Binder design against a ferredoxin

The target, a ferredoxin from unclassified Alphaproteobacteria (possibly one domain of the protein): MEIHVELPDGTRHTLEAPEGYRVMEVIRDYGLPIKAECGGACACATCHVRLPEDWTQRVIPARDEEMDKLDEIPGADDSSRLSCQLLTDCAIDGLVVRLEADSILVAGNDTRTELQAAS

The starting design, a minibinder of 94 residues: GIAAGLRRLRAMVERMADFAARPVTPRSLRQVARLRERFGRAHDALMREINSLIRENARAGGPAARDRELRIARRRARNRGLQFNWNYRLTMAQ

Backbone model:
Amino acid sequence: MEIHVELPDGTRHTLEAPEGYRVMEVIRDYGLPIKAECGGACACATCHVRLPEDWTQRVIPARDEEMDKLDEIPGADDSSRLSCQLLTDCAIDGLVVRLEADSILVAGNDTRTELQAAS
Amino acid sequence: GIAAGLRRLRAMVERMADFAARPVTPRSLRQVARLRERFGRAHDALMREINSLIRENARAGGPAARDRELRIARRRARNRGLQFNWNYRLTMAQ
């Protein structure tokens, strides 16, 4: 299955993923610059992503634990999810997520996309 | 108020989950339809109340902390709608 990841600079990356993985794990394993400090335990806000409106009703809704963490993110809105709580499966093939600045590792202004292209 | 409204919506989400966990019968379909109508009215009423309070607080130049509380409540109420609809779809897919 595929997921599409949009970075804050507007670039879109198409990732192939096996089923049953956390979306955050797929993003990290492809070398995209997600913080993901809690390692997928829903213990922090560093895997924050936004979903397009057409996807918000097609994925499993957030549980109360996830909503509690989203409440800690000042910029979170109705499109916000924690990517560690989304699992890849064929029902959401083609999922689009947008990484937020609060979940992005900052290595330098000019290097994130170039670093990935060089690897 | 808002807290009581959110608790009512949560209870109806849980009731719809109960229907999704059991075989569908003509009787249960009628109960599901009535629950869906009740949820719709309660959800709409709560959303209108929260949106009205957000507008009133903004118009009055009210505190940012109050605006944040109301927006958190609105996100919770919207998520209750997503949860209910998910459980409804599971029930109807049987």
């Amino acid at each position: 299955m595929e997921i599409h990841v949009e970075l804050p600079d507007g670039t879109r990356h198409t990732l192939e993923a096996p089923e049953g993985y956390r979306v955050m794990e797929v993003i990290r394993d492809y070398g995209l610059p997600i913080k993901a400090e809690c390692g997928g335990a829903c213990a922090c806000a560093t895997c924050h992503v936004r979903l397009p409106e057409d996807w918000t009703q097609r994925v499993i809704p957030a549980r109360d634990e996830e909503m509690d963490k989203l409440d800690e993110i000042p910029g979170a809105d109705d499109s916000s999810r924690l990517s560690c709580q989304l699992l890849t499966d064929c029902a959401i093939d083609g999922l689009v997520v947008r990484l937020e600045a609060d979940s992005i590792l900052v290595a330098g202004n000019d290097t994130r996309t170039e670093l990935q292209a060089a690897s | 108020g808002i807290a009581a409204g959110l608790r009512r919506l949560r209870a109806m989400v849980e009731r719809m989950a109960d229907f999704a966990a059991r075989p569908v019968t003509p009787r249960s379909l009628r109960q599901v339809a009535r629950l869906r109508e009740r949820f719709g009215r309660a959800h709409d009423a709560l959303m209108r109340e929260i949106n009205s309070l957000i507008r009133e607080n903004a118009r009055a130049g009210g505190p940012a902390a109050r605006d944040r509380e109301l927006r958190i409540a609105r996100r919770r109420a919207r998520n209750r709608g997503l949860q209910f609809n998910w459980n409804y779809r599971l029930t109807m897919a049987q």

The site lay between target residues T56 and D78. It combined acidic side chains (D64, D68, D71, D77, D78) with the nonpolar M67 and a loop running from V59 to R63. The binder faced it with its third helix: R68 through R80 met mostly the acidic part, and L82 through R89 lay along the loop and nearby Q57.

All structures and outcomes here came from computation, and none was measured. Each variant was compared with the parent sequence, meaning the best design up to that point. Changes always refer to the binder, and target residues are identified as such.

Variant 1. R68F+R75V+R78K was predicted to bind far worse. In the parent sequence, R75 had formed a salt bridge with target D71, hydrogen-bonded to the backbone of target A76 and rested against target M67 and D77. Valine is too short and nonpolar to do the same, and phenylalanine could not replace the hydrogen bond from R68 to the target's D71 backbone. The variant had no reliable placement, so these explanations remained inferences.

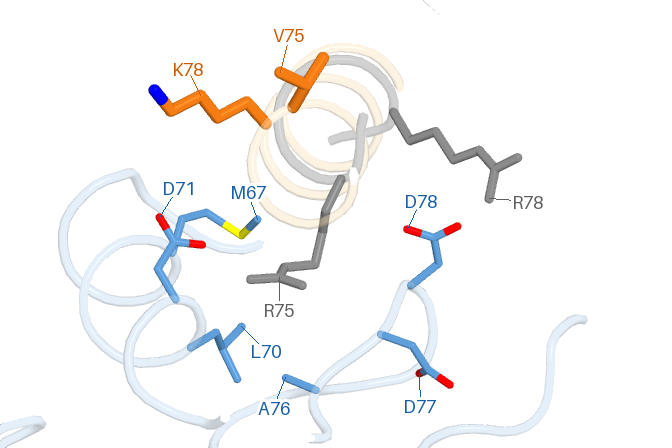
R75V and R78K overlaid on the parent's pose near target M67, D71 and D78, with old side chains gray, new ones orange and target residues blue. Throughout, dashed lines are the polar contacts of just the one model drawn; the discussion ignores those that don't recur across predictions.

Variant 2. With R75Q+R80N+W86F, the modelled interface deteriorated sharply, leaving no dependable pose. Neutral amides replaced the arginines that had paired with target D71 and D64, and a smaller ring replaced W86, which had covered target V59, I60 and P61. Lost charge, lost surface or both could have been responsible.

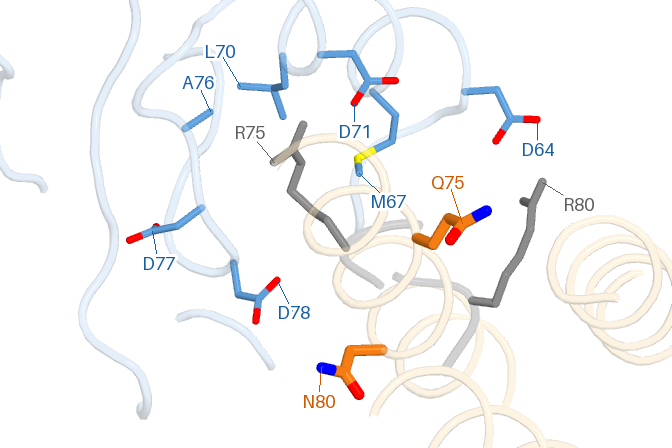
R75Q and R80N overlaid on the parent's pose near target D64, M67 and D71.

Variant 3. The predicted effect of R78L+W86Y was strongly negative, and the binder's position became uncertain. Leucine removed a positive charge beside target D78. Tyrosine kept an aromatic ring for the target's V59 to P61 stretch, but perhaps covered it less well than tryptophan.

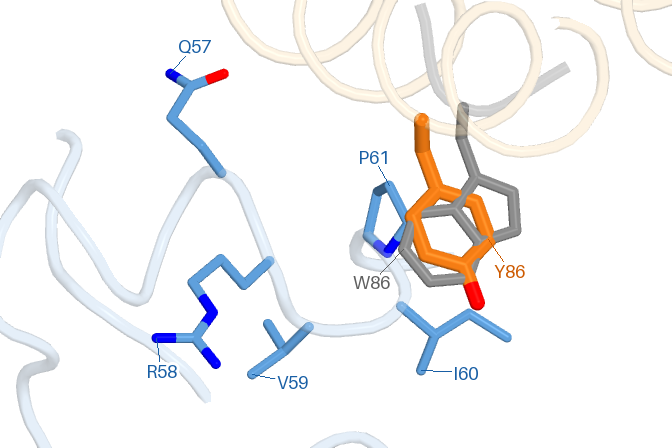
W86Y with target V59, I60 and P61.

Variant 4. R68K+R80M+L82F was computed to be unfavorable. F82 lay against target Q57 and P61, as leucine had. However, K68 did not retain the hydrogen bond to the target's D71 backbone, and M80 gave up the salt bridge with target D64. Neither kept a lasting contact, which plausibly accounted for the decline.

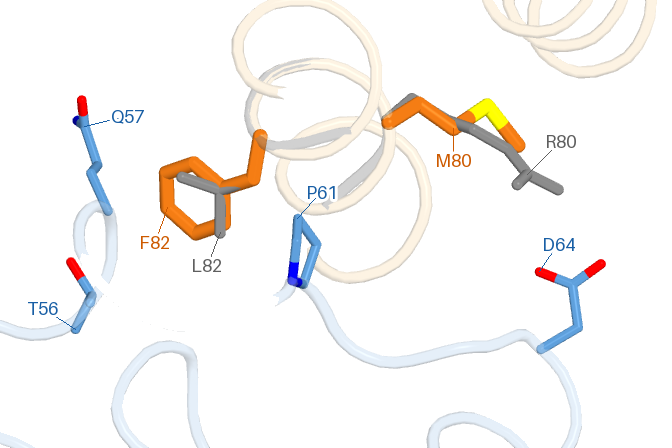
L82F and R80M with target Q57, P61 and D64.

Variant 5. R68Q+R76K was predicted to be very harmful, and no trustworthy complex emerged. R76 had bridged target D68 and D71 while leaning on target M67. Lysine keeps the charge, but lacks the broad guanidinium group that lets arginine engage neighboring carboxylates together. The simultaneous loss of R68 may also have contributed.

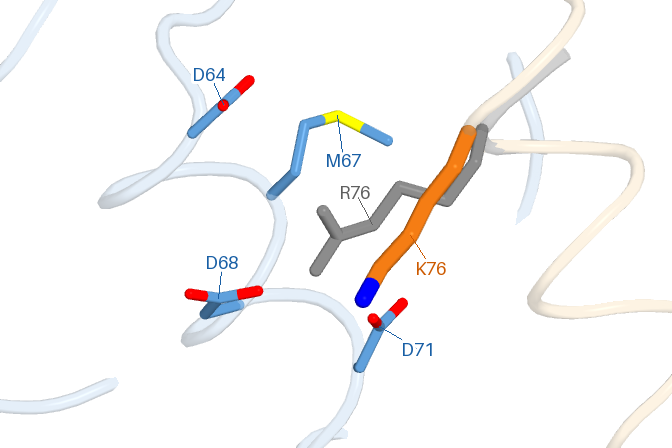
R76K with target D64, M67, D68 and D71.

Variant 6. For R68E+W86F+R89W, the computed effect was highly unfavorable, with the pose unresolved. Glutamate put a negative charge where R68 had approached target D71. The other changes shrank the ring on the target loop and removed the arginine that had hydrogen-bonded to the backbone of target Q57, so both ends of the interface were disturbed.

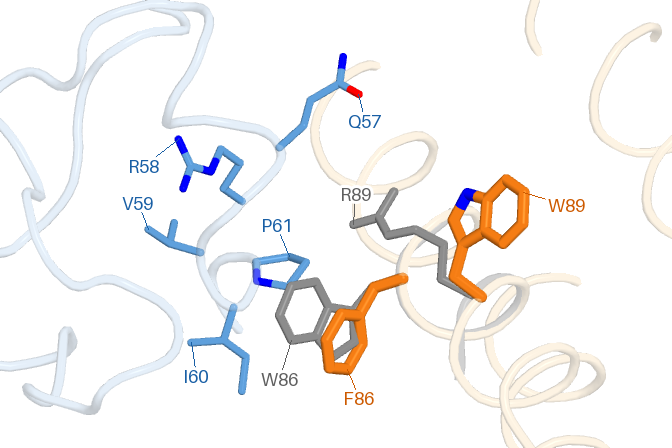
W86F and R89W overlaid on the parent's pose beside target Q57 through P61.

Variant 7. The modelled interface deteriorated greatly with R75W+R89H, and the binder found no clear position. Tryptophan offered bulk but no charge for target D71, while histidine may have been too short to reach the target's Q57 backbone as R89 had.

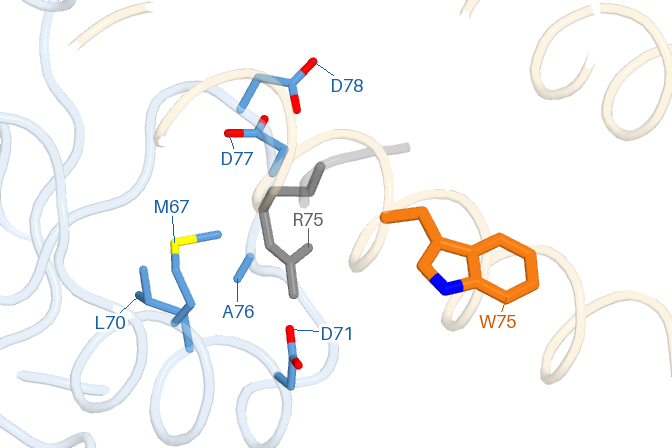
R75W overlaid on the parent's pose near target M67, D71 and A76.

Variant 8. R10I+R75K+R89K was predicted to bind much worse and gave no credible pose. R10, in the first helix, had only grazed target D64. The lysines preserved the charges at 75 and 89, suggesting that arginine's reach and hydrogen-bonding geometry mattered at one or both, although an effect of R10I could not be excluded.

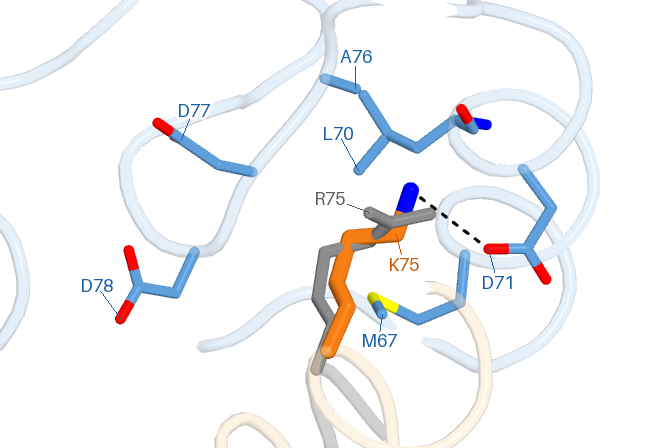
R75K with target M67, D71, A76 and D77.

Variant 9. E37R+R78K had a strongly negative predicted effect, again without a settled pose. E37, in the second helix, had made no regular contact with the target, and lysine retained the charge beside target D78. The contacts did not explain this result.

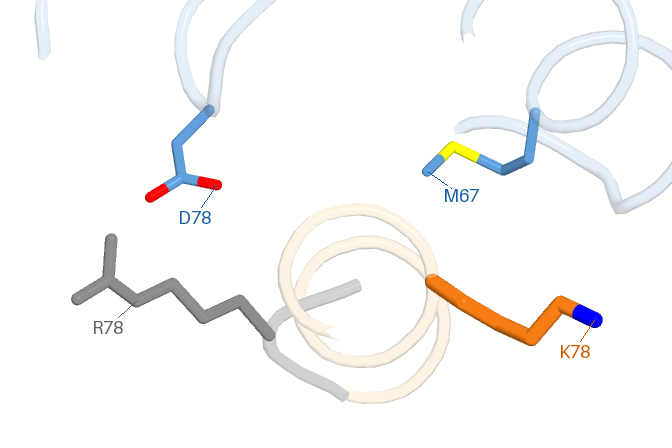
R78K overlaid on the parent's pose near target M67 and D78.

Variant 10. R75H+L82H+W86E was computed to be very unfavorable, and the complex was poorly defined. Histidine, short and mostly neutral, was an unlikely substitute for R75 at target D71. The other changes put polar groups where L82 and W86 had enclosed target P61, probably weakening that nonpolar patch.

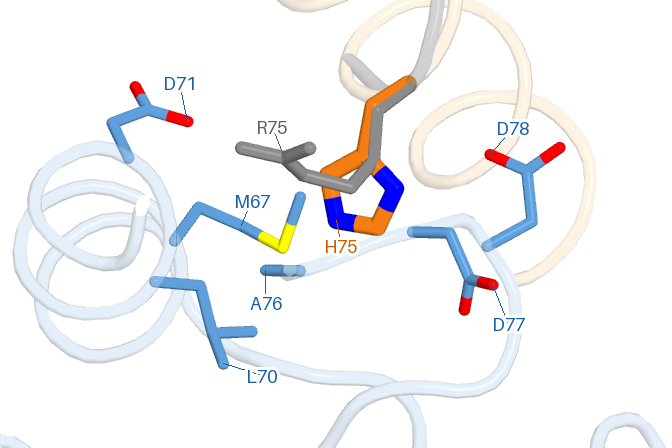
R75H overlaid on the parent's pose near target M67, D71 and D77.

Variant 11. With I72K+Q83R, the modelled interface improved. K72 still rested on target D71, as isoleucine had, and added a hydrogen bond to its backbone, while R68 lost its own bond there. R83 stayed against target P61 but gave up glutamine's hydrogen bond to the target's A62 backbone, and it touched target R63 despite their like charges. Elsewhere, binder R76 gained a salt bridge with target D64, and W86 reached target R58. Added positive charge may have suited this acidic site, though neither change could be credited alone. This variant became the parent sequence.

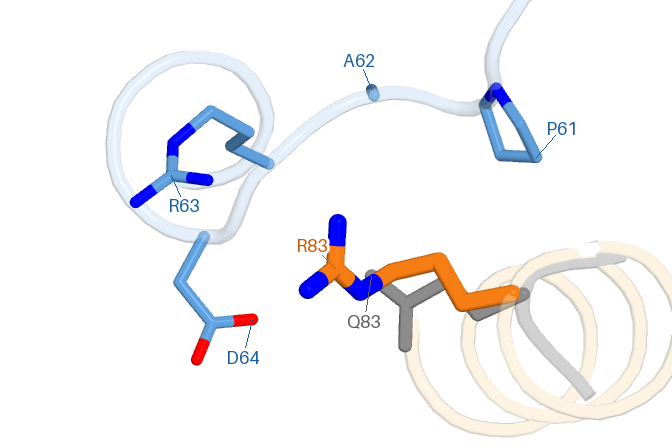
Q83R with target P61, A62, R63 and D64.

Variant 12. R8E+A58R+R78K was predicted to be harmless but brought no gain, so it was not kept. Binder positions 8 and 58 had no stable target contact before or after. K78 preserved the salt bridge that R78 made with target D78 in the current parent sequence, suggesting that either basic residue could serve there.

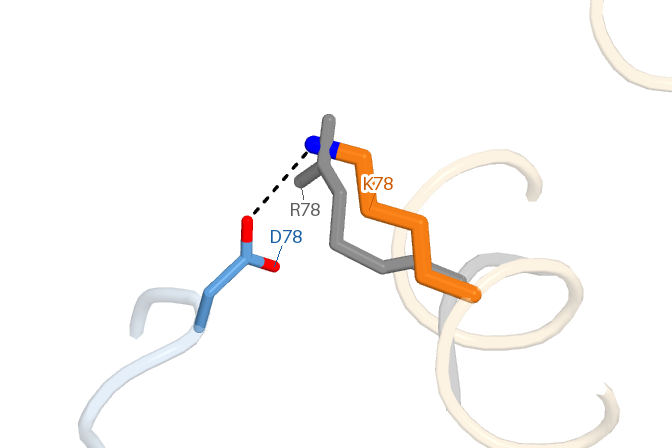
R78K with target D78.

Variant 13. R75Y+R78K+N79H was predicted to be severely harmful, leaving the pose in doubt. Tyrosine could not form the salt bridge from position 75 to target D71. N79 had hydrogen-bonded to the target's A62 backbone and touched target M67, and a bulkier histidine may have fitted poorly. Since R78K had just been tolerated, the other changes were the likelier causes.

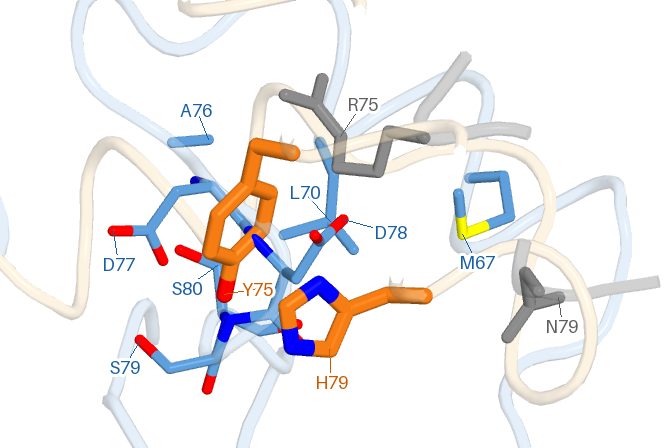
R75Y and N79H overlaid on the parent's pose near target M67, A76 and D77.

Variant 14. The predicted effect of L82F+R89F was heavily negative, with no convincing placement. L82 had touched target P61, a contact that phenylalanine had maintained in variant 4. Suspicion therefore fell more on F89, whose side chain could not hydrogen-bond to the target's Q57 backbone.

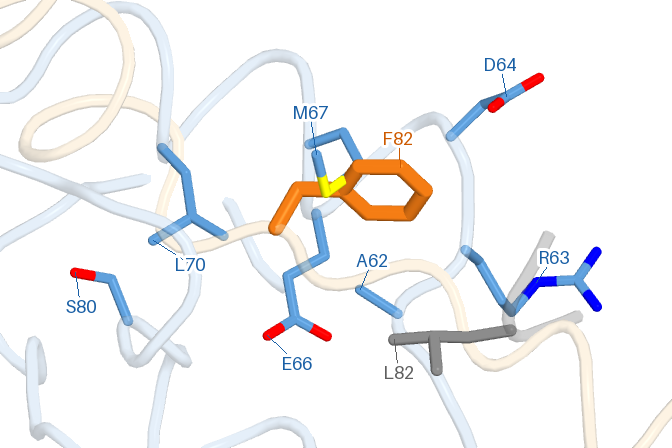
L82F overlaid on the parent's pose, with target A62, R63, D64 and M67 among the residues drawn.

Variant 15. R15E+R78K+R80Y was predicted to bind better. Y80 exchanged arginine's salt bridge with target D64 for a hydrogen bond and packing against that residue, and binder R83 gained a salt bridge to it. K78 kept its pairing with target D78, while position 15 remained without a steady contact. The rearrangement around target D64 was a plausible source of the gain, although no change was isolated. All three were carried into the new parent sequence.

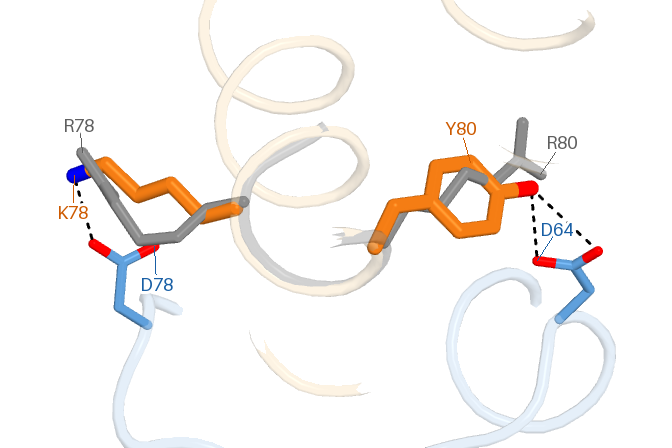
R78K and R80Y with target D78 and D64.

Variant 16. Under R75K+R76E, the modelled interface deteriorated drastically and no firm pose remained. R76 had paired with target D64, D68 and D71, so glutamate probably turned attraction into repulsion. Lysine at 75 may also have failed to span target D71 and the A76 backbone.

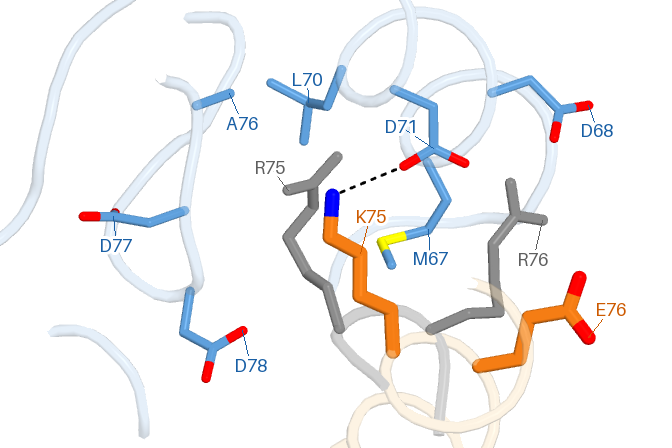
R75K and R76E with target M67, D68, D71 and A76.

Variant 17. R10L+R76A+R83F was predicted to bind far worse, without a reliable pose. Alanine removed the salt bridges of R76. Phenylalanine ended the like-charge contact of R83 with target R63, but also its pairing with target D64, which R10 had brushed. Stripping positive charge from the acidic patch was the likely cause.

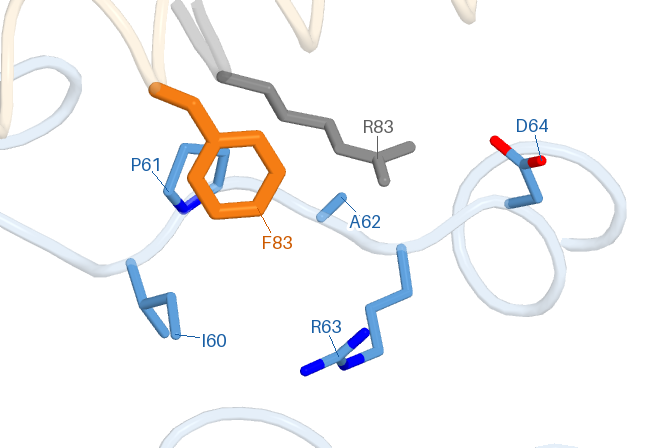
R83F with target P61, R63 and D64.

The best design overall was variant 15, which carried R15E+I72K+R78K+R80Y+Q83R. It was predicted to bind far better than the starting design, and its interface was modelled with confidence.

Its sequence: GIAAGLRRLRAMVEEMADFAARPVTPRSLRQVARLRERFGRAHDALMREINSLIRENARAGGPAARDRELRKARRRAKNYGLRFNWNYRLTMAQ

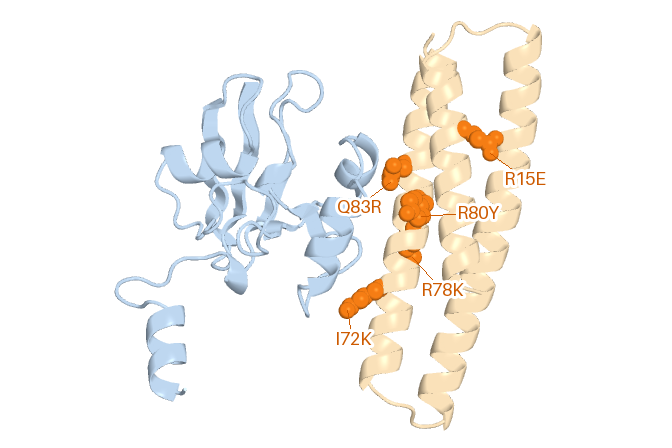
The whole final complex, with the target pale blue, the binder pale orange and the side chains that differ from the start as orange spheres.

For this target, the predictions favored a helix presenting long basic side chains to the aspartates and nonpolar ones to the adjoining loop. Arginine was preferred at binder position 75, linking target D71 to the A76 backbone, and at 76, spanning target D64, D68 and D71. Around them, the best design used lysine at 72 for the target's D71 backbone, a basic residue at 78 for target D78, and tyrosine at 80 with arginine at 83 for target D64. Along the loop, it kept N79 for the target's A62 backbone, L82 and the broad ring of W86 around target P61, and R89 for the target's Q57 backbone.

The predictions argued against acidic residues facing the aspartates, and against replacing R75, R76, W86 or R89, even with similar side chains. Every variant altering one of these fared far worse, although each carried other changes too, so the case rested on a repeated pattern and not on isolated tests.